User: The target is the ribonuclease P protein component from Alcaligenaceae.

Target sequence: MSGAKFPKSARLLRPNEFTQALRGKRIGRGAFFMLNRYIHYSAPDSSARLGLVIAKRHAPKAASRNAIKRVIRESFRVRRHELAPGDYVVRLHCKIPACSLTELKKITRQELDSLFDSAK

Starting binder: NPINDYYLYLDDNLSDEFGDELHVVISEVDRLRAAGELSPAQVDAFSEREFQKLLTKYNARHAKIDRAHAAALAAAGQ

Modelled complex:
């Protein structure tokens, strides 16, 4: 976890940060993931930050949740400086399919690459 | 810094717990809006009450982690 090169300053960790972003615009919806964004108009030189809502009821196994989170963070990390400054929340809105971790990572990466690219 | 890493780990886990409960609230608010049985104002009031309950609960838990983090740094001379 801490070995991933995703800085603390790029993470939403606090409840108010999540609720503010979720009250923002739903800017994308995939088969499994929803993307919300709250733009910081008063802080235009801030960077994009990411929060994740990967509920246990949709992904019961910790290994699955960790795999999903890692893939989403990597997809975001490589695009972070091209995204509009703001707070982004990715939420898993339905149960993951019965599949291998390899396939889960593939599905997650394909969808989040598309969602983030569309948000540029 | 292993102290900061440990407390970031605790914050991340607490954010996951918050996310689980938040997801339930969001799902219920979405259901109520789609059902159309309550006015938009009634759904907004429900949403605000439920969000405030979660914020109160989890802000207090994060503050406890913050105090423990500060105490650990102080004990380590950092």
């Amino acid at each position: 976890m801490s070995g991933a090169k995703f800085p603390k300053s790029a993470r939403l960790l606090r409840p108010n940060e999540f609720t503010q972003a979720l009250r923002g615009k739903r800017i994308g919806r995939g088969a499994f993931f929803m993307l919300n964004r709250y733009i910081h108009y008063s802080a235009p030189d801030s960077s994009a930050r990411l929060g994740l809502v990967i509920a246990k009821r949709h992904a019961p196994k910790a290994a699955s949740r960790n795999a999903i989170k890692r893939v989403i963070r990597e997809s975001f990390r490589v695009r972070r400086h091209e995204l509009a400054p703001g707070d982004y929340v990715v939420r898993l809105h339905c149960k993951i399919p019965a599949c291998s971790l390899t396939e889960l990572k593939k599905i997650t990466r394909q969808e989040l690459d598309s969602l983030f690219d569309s948000a540029k | 810094n292993p102290i900061n890493d440990y407390y970031l780990y605790l914050d991340d886990n607490l954010s996951d717990e918050f996310g689980d409960e938040l997801h339930v609230v969001i799902s219920e608010v979405d259901r109520l809006r789609a059902a159309g049985e309550l006015s938009p104002a009634q759904v907004d009031a429900f949403s605000e009450r439920e969000f405030q309950k979660l914020l109160t609960k989890y802000n207090a838990r994060h503050a406890k982690i913050d105090r423990a983090h500060a105490a650990a740094l102080a004990a380590a001379g950092q």

Expert: All structures and changes in binding described here are predictions, not measurements.

User: The first design is Ser15Glu/His62Asn. Binder Ser15 hydrogen-bonds to the backbone of target Leu13, and binder His62 rests against target Arg14 and Pro15. What happens?

Expert: It ranks far worse, so the start remains the incumbent. Glu15 forms salt bridges with target Arg11 and Arg73, and Asn62 hydrogen-bonds to target Leu13 and Arg14, but binder Asp11 loses its bridge to Arg14. Polar groups may suit this partly nonpolar patch poorly, though neither mutation is isolated.

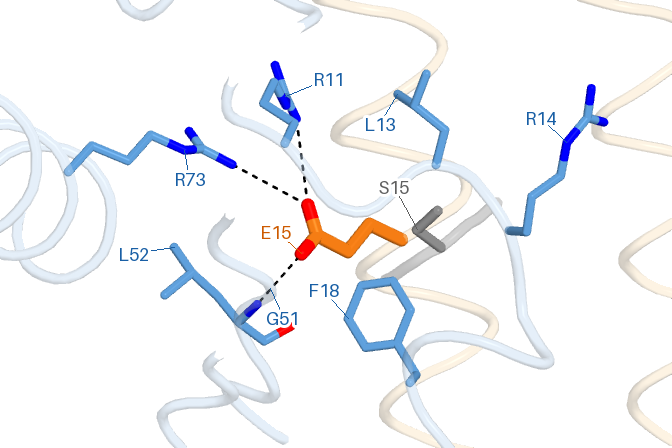
Ser15Glu near target Arg11, Leu13 and Arg73, with the old side chain gray, the new one orange and target residues blue. Here and below, any dashes link polar atoms that lie close in one sampled model; only those that persist from model to model count as bonds in the text.

User: What about Phe18Met/Tyr58Thr? Both original residues touch target Pro15, and binder Phe18 also meets the target's own Phe18.

Expert: The ranking is about level, and the incumbent stays. Both replacements reach target Pro15, but the contact between the phenylalanines disappears and the binder shifts. New contacts from binder Tyr7 may offset the losses.

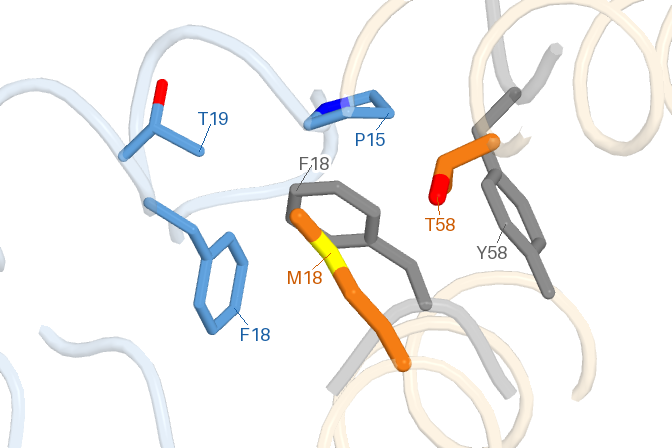
Phe18Met/Tyr58Thr beside target Pro15, Phe18 and Thr19.

User: And His23Glu? This first-helix histidine lies against target Ala55 and Arg57 and hydrogen-bonds to target His58 and Arg91.

Expert: This ranks far better and becomes the incumbent. Glu23 keeps those neighbors and makes a salt bridge with Arg91. A carboxylate plausibly suits this basic patch better than a histidine ring does.

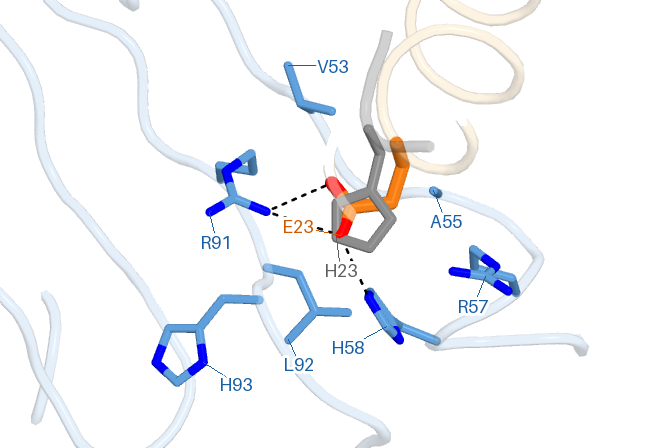
His23Glu among target Ala55, Arg57, His58 and Arg91.

User: How does Phe18Asp fare, replacing the ring that meets target Pro15 and Phe18?

Expert: It is predicted to destabilize the complex greatly and is dropped. Asp18 finds no lasting partner, and the binder shifts. A short, charged side chain probably cannot cover this hydrophobic surface.

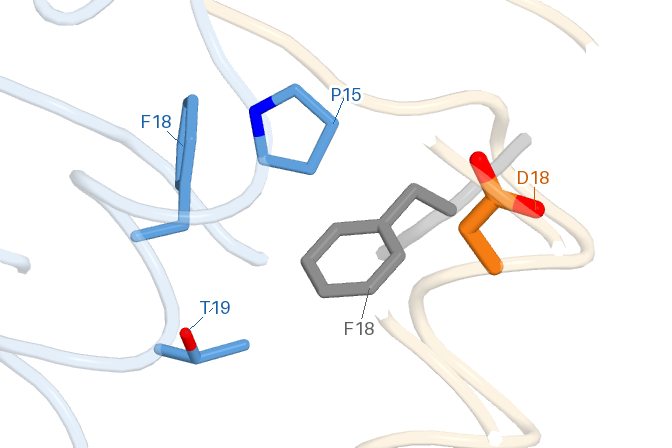
Phe18Asp with target Pro15, Phe18 and Thr19.

User: What about His62Phe, in the second helix? The histidine now touches target Arg14 and Pro15 and hydrogen-bonds to the backbone of target Leu13.

Expert: Little change is expected, so it is not adopted. Phe62 still lies against Arg14 and Pro15, and its nonpolar surface may make up for the missing hydrogen bond.

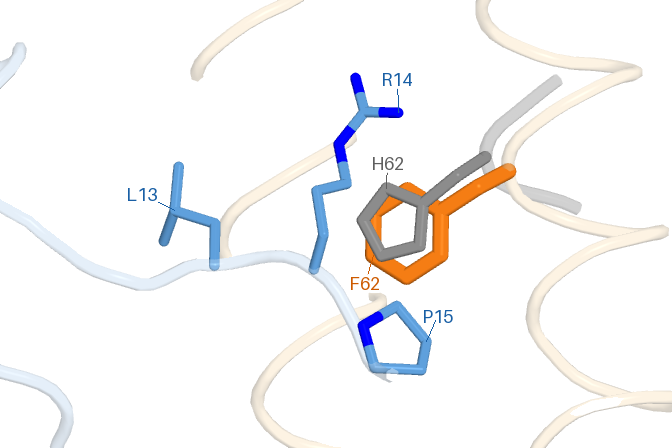
His62Phe beside target Leu13, Arg14 and Pro15.

User: Suppose it is paired, as Ile26Leu/His62Phe? Binder Ile26, in the first helix, touches only target Arg91.

Expert: The pair ranks better, and both mutations carry forward. Leu26 reaches target Leu22 as well as Arg91, Phe62 meets target Arg14 and Pro15, and binder Asp30 gains a salt bridge to Arg91. Since His62Phe alone is neutral, leucine's different branching likely supplies the gain, alone or together with Phe62.

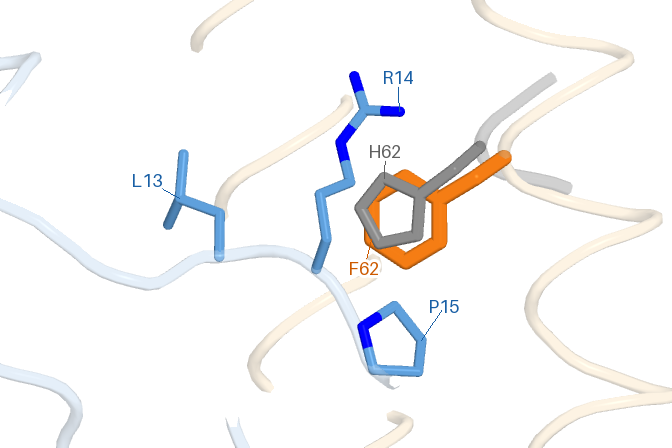
His62Phe, from the paired design, near target Leu13, Arg14 and Pro15.

User: Next is Phe18Asn/Glu23Lys. These change the ring against target Pro15 and Phe18 and the acid paired with target Arg91.

Expert: The design ranks far worse and is discarded. The binder cannot be placed reliably, so its contacts are unknown. Lost hydrophobic contact and repulsion between lysine and the basic patch are both plausible causes.

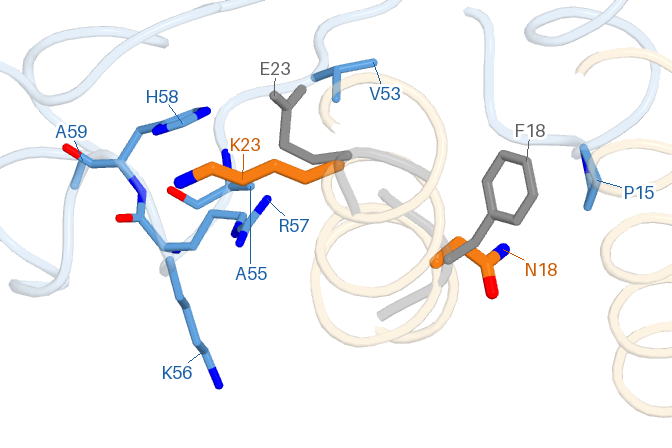
Phe18Asn/Glu23Lys laid onto the incumbent's pose, near target Pro15, Arg57 and His58.

User: What does Leu8Asp do? Binder Leu8 leans on target Lys8.

Expert: It leaves the ranking essentially unchanged, and the incumbent stands. Asp8 keeps the contact and adds a salt bridge to that lysine, perhaps worth little because water competes for both charges.

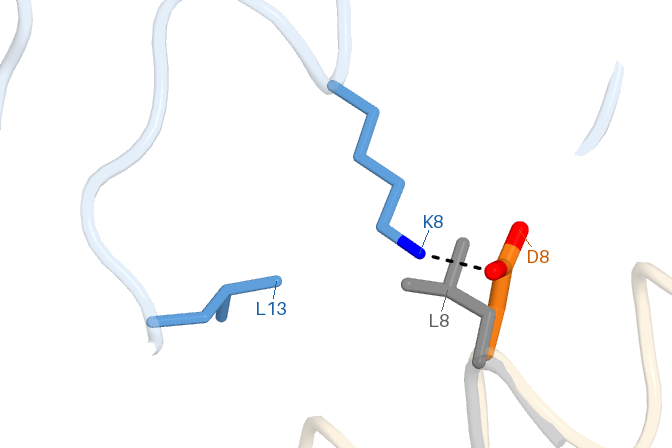
Leu8Asp with target Lys8 and Leu13.

User: And Gly19Leu? This first-helix glycine only grazes target Val53 and Ala55.

Expert: It is expected neither to help nor to hurt, and is left out. Leu19 reaches target Phe18, but binder Leu8, Asp12 and Ser15 lose contacts, which may cancel the benefit.

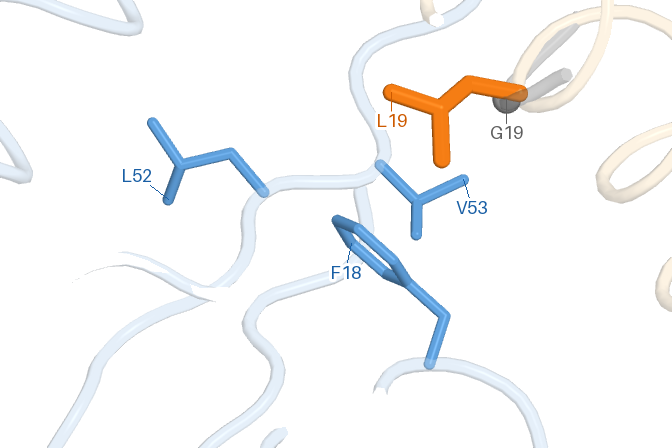
Gly19Leu near target Phe18, Leu52 and Val53.

User: How about Ser27Ala? The serine hydrogen-bonds to target Arg57.

Expert: Predicted binding holds steady, and serine stays. Ala27 merely brushes target Arg57 and Arg91, suggesting that the hydrogen bond contributes little.

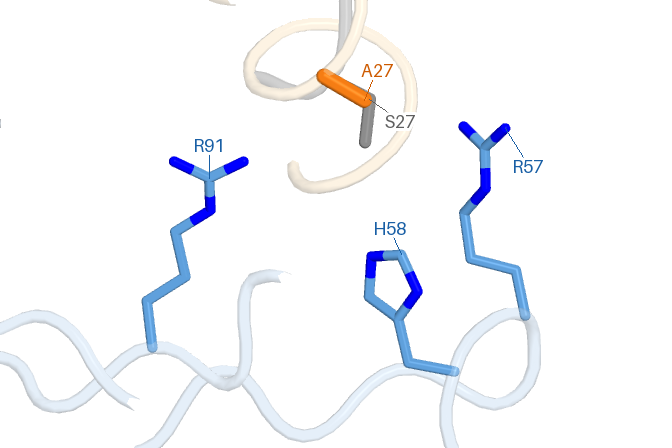
Ser27Ala beside target Arg57, His58 and Arg91.

User: What of Leu8Asp/Ser15Leu? Binder Leu8 touches target Lys8, while Ser15 sits against target Leu13 and bonds to its backbone.

Expert: Together they are predicted to stabilize the complex, giving a new incumbent. Asp8 pairs with target Lys8, and Leu15 trades the hydrogen bond for nonpolar contact with target Leu13 and Phe18. Leu8Asp alone is neutral, which points to Leu15, possibly with help from Asp8. A hydrophobic preference here also fits the poor showing of the Glu15 design.

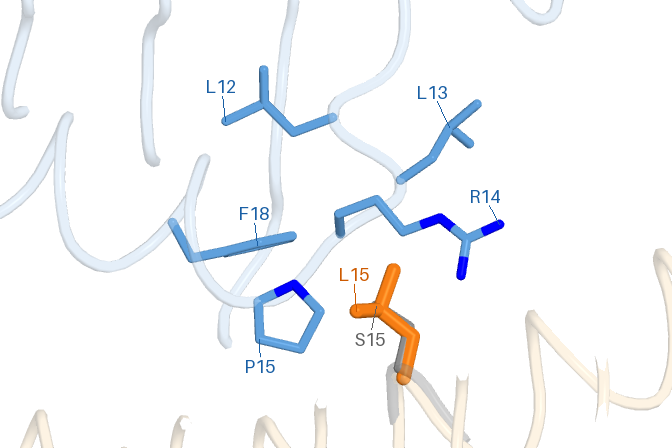
Ser15Leu among target Leu13, Pro15 and Phe18.

User: Consider Leu22Trp/Val24Trp. Binder Leu22 meets target Leu22, and binder Val24 hardly reaches target Arg57.

Expert: These are expected to hurt considerably and are not kept. Trp22 spreads across target Thr19, Leu22 and Arg23, while Trp24 has no stable partner. Binder Asp30 loses target Arg91, and binder Phe51 loses target Thr19. Crowding may be responsible, but neither tryptophan can be singled out.

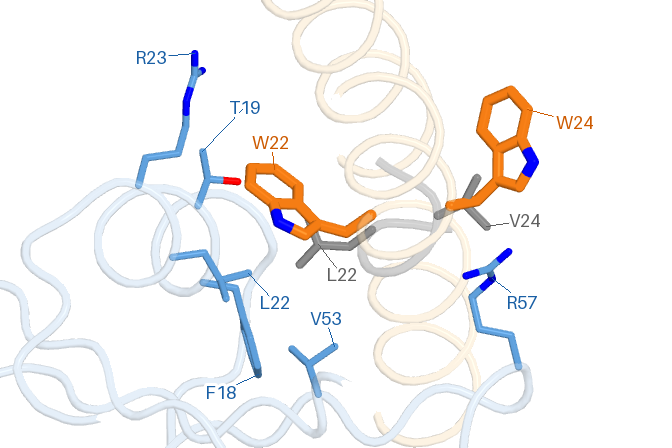
Leu22Trp/Val24Trp with target Thr19, Leu22, Arg23 and Arg57.

User: And Gly19Leu/Ala60Lys? Gly19 skims target Val53 and Ala55, and second-helix Ala60 has no persistent target contact.

Expert: It ranks alongside the incumbent, which stays. Leu19 again meets target Phe18, apparently to no advantage, and Lys60 does not engage the target.

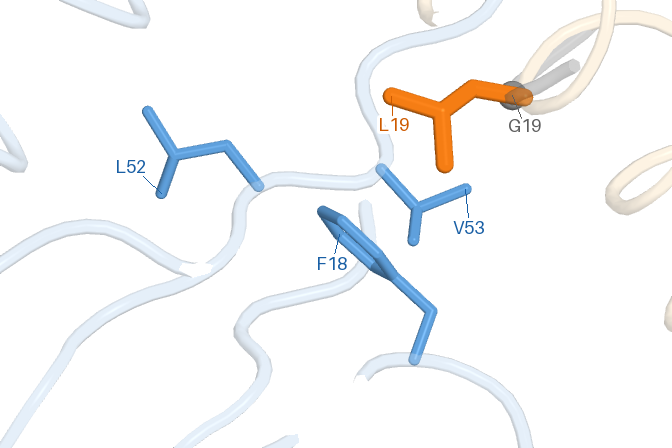
Gly19Leu, from the paired design, beside target Phe18, Leu52 and Val53.

User: What happens with Glu23Ala/Phe51Tyr? Glu23 bonds to target His58 and Arg91, and second-helix Phe51 covers target Thr19, Leu22 and Arg23.

Expert: The ranking scarcely moves, and neither is adopted. Ala23 gives up the polar bonds, and Tyr51 retains only target Thr19. The contacts do not explain this tolerance. Tyr51 might compensate, or the earlier gain at binder position 23 might owe much to removing histidine.

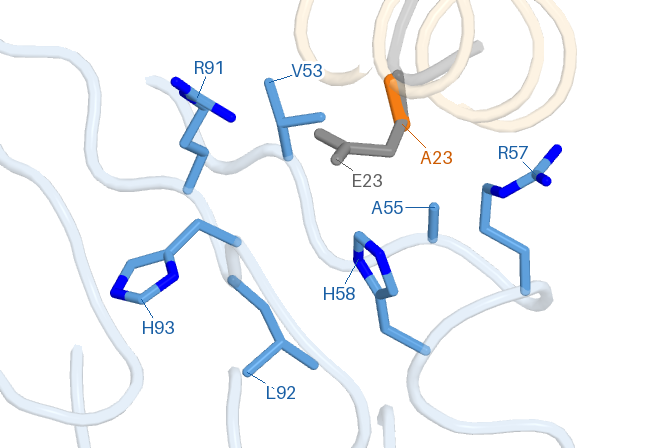
Glu23Ala near target Ala55, Arg57, His58 and Arg91.

User: How does Tyr58Met/Phe62Asp compare? Tyr58 now only brushes target Pro15, while Phe62 lies against target Arg14 and Pro15.

Expert: It ranks worse, so the incumbent holds. Met58 touches Pro15, and Asp62 forms a salt bridge with Arg14 but leaves the proline. The charge pair may not repay the loss of the ring, although the methionine could also contribute.

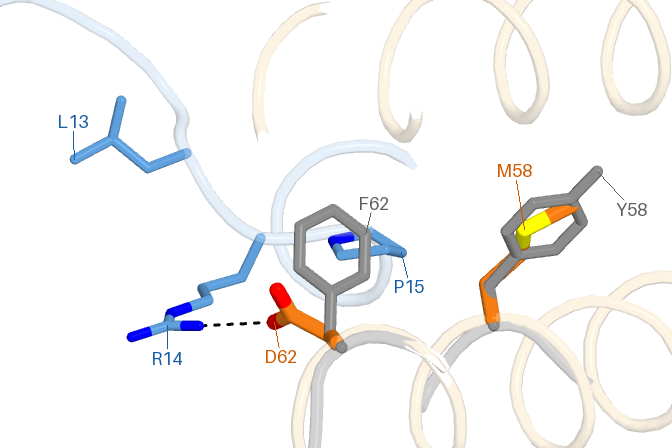
Tyr58Met/Phe62Asp beside target Leu13, Arg14 and Pro15.

User: What about Asp20Lys? Binder Asp20 rests against target Lys56 and hydrogen-bonds to its backbone.

Expert: The mutation is predicted to destabilize the complex and is set aside. Lys20 makes no lasting contact, binder Asp16 loses its bridge to target Lys69, and binder Glu23 parts from target His58. The basic loop around Lys56 probably repels the added positive charge.

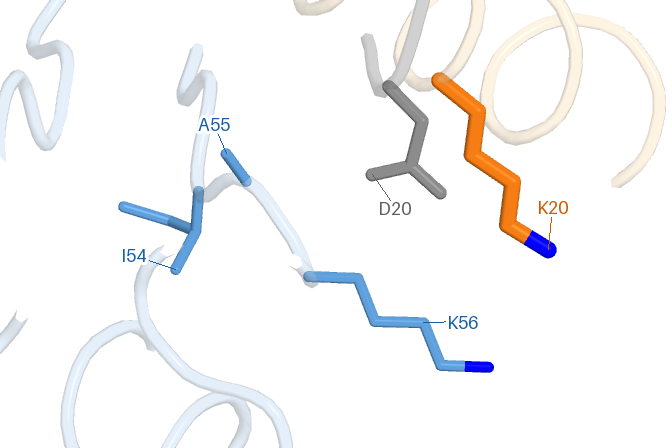
Asp20Lys with target Ile54, Ala55 and Lys56.

User: Which design is best overall?

Expert: The one carrying Leu8Asp/Ser15Leu/His23Glu/Ile26Leu/His62Phe, which ranks far better than the start and has a confidently predicted interface.

Final binder: NPINDYYDYLDDNLLDEFGDELEVVLSEVDRLRAAGELSPAQVDAFSEREFQKLLTKYNARFAKIDRAHAAALAAAGQ

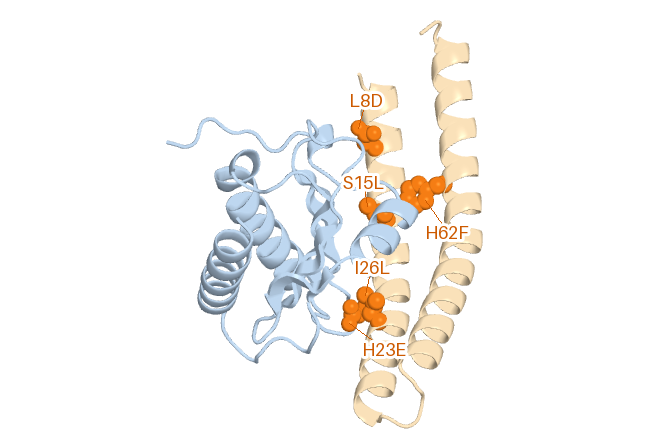
The whole final complex, with the target pale blue, the binder pale orange and side chains that differ from the start as orange spheres.

User: What does this target want from a binder?

Expert: The predictions favor a hydrophobic center bordered by acids. On the binder's first helix, Leu15 and Phe18 cover target Leu13, Pro15 and Phe18, while binder Leu22 and Leu26 meet target Leu22. From the second helix, Phe51, Leu55 and Phe62 extend that nonpolar face along the target between Arg14 and Arg23.

Around it, binder Asp8, Asp16, Glu48 and Asp66 pair with target Lys8, Lys69, Arg23 and Arg14, respectively. Binder Asp20 holds the backbone of target Lys56, and binder Glu23 and Asp30 share target Arg91. Glutamate is strongly favored over histidine at binder position 23, though alanine is tolerated alongside Tyr51. Positions 8, 19 and 27 appear permissive.

The predictions disfavor aspartate at binder position 18 and lysine at 20. With less certainty, because the mutations come in pairs, they also argue against glutamate at 15, lysine at 23, small polar residues at 62 and tryptophans at 22 and 24. An added salt bridge is not by itself expected to help, particularly where it costs hydrophobic contact.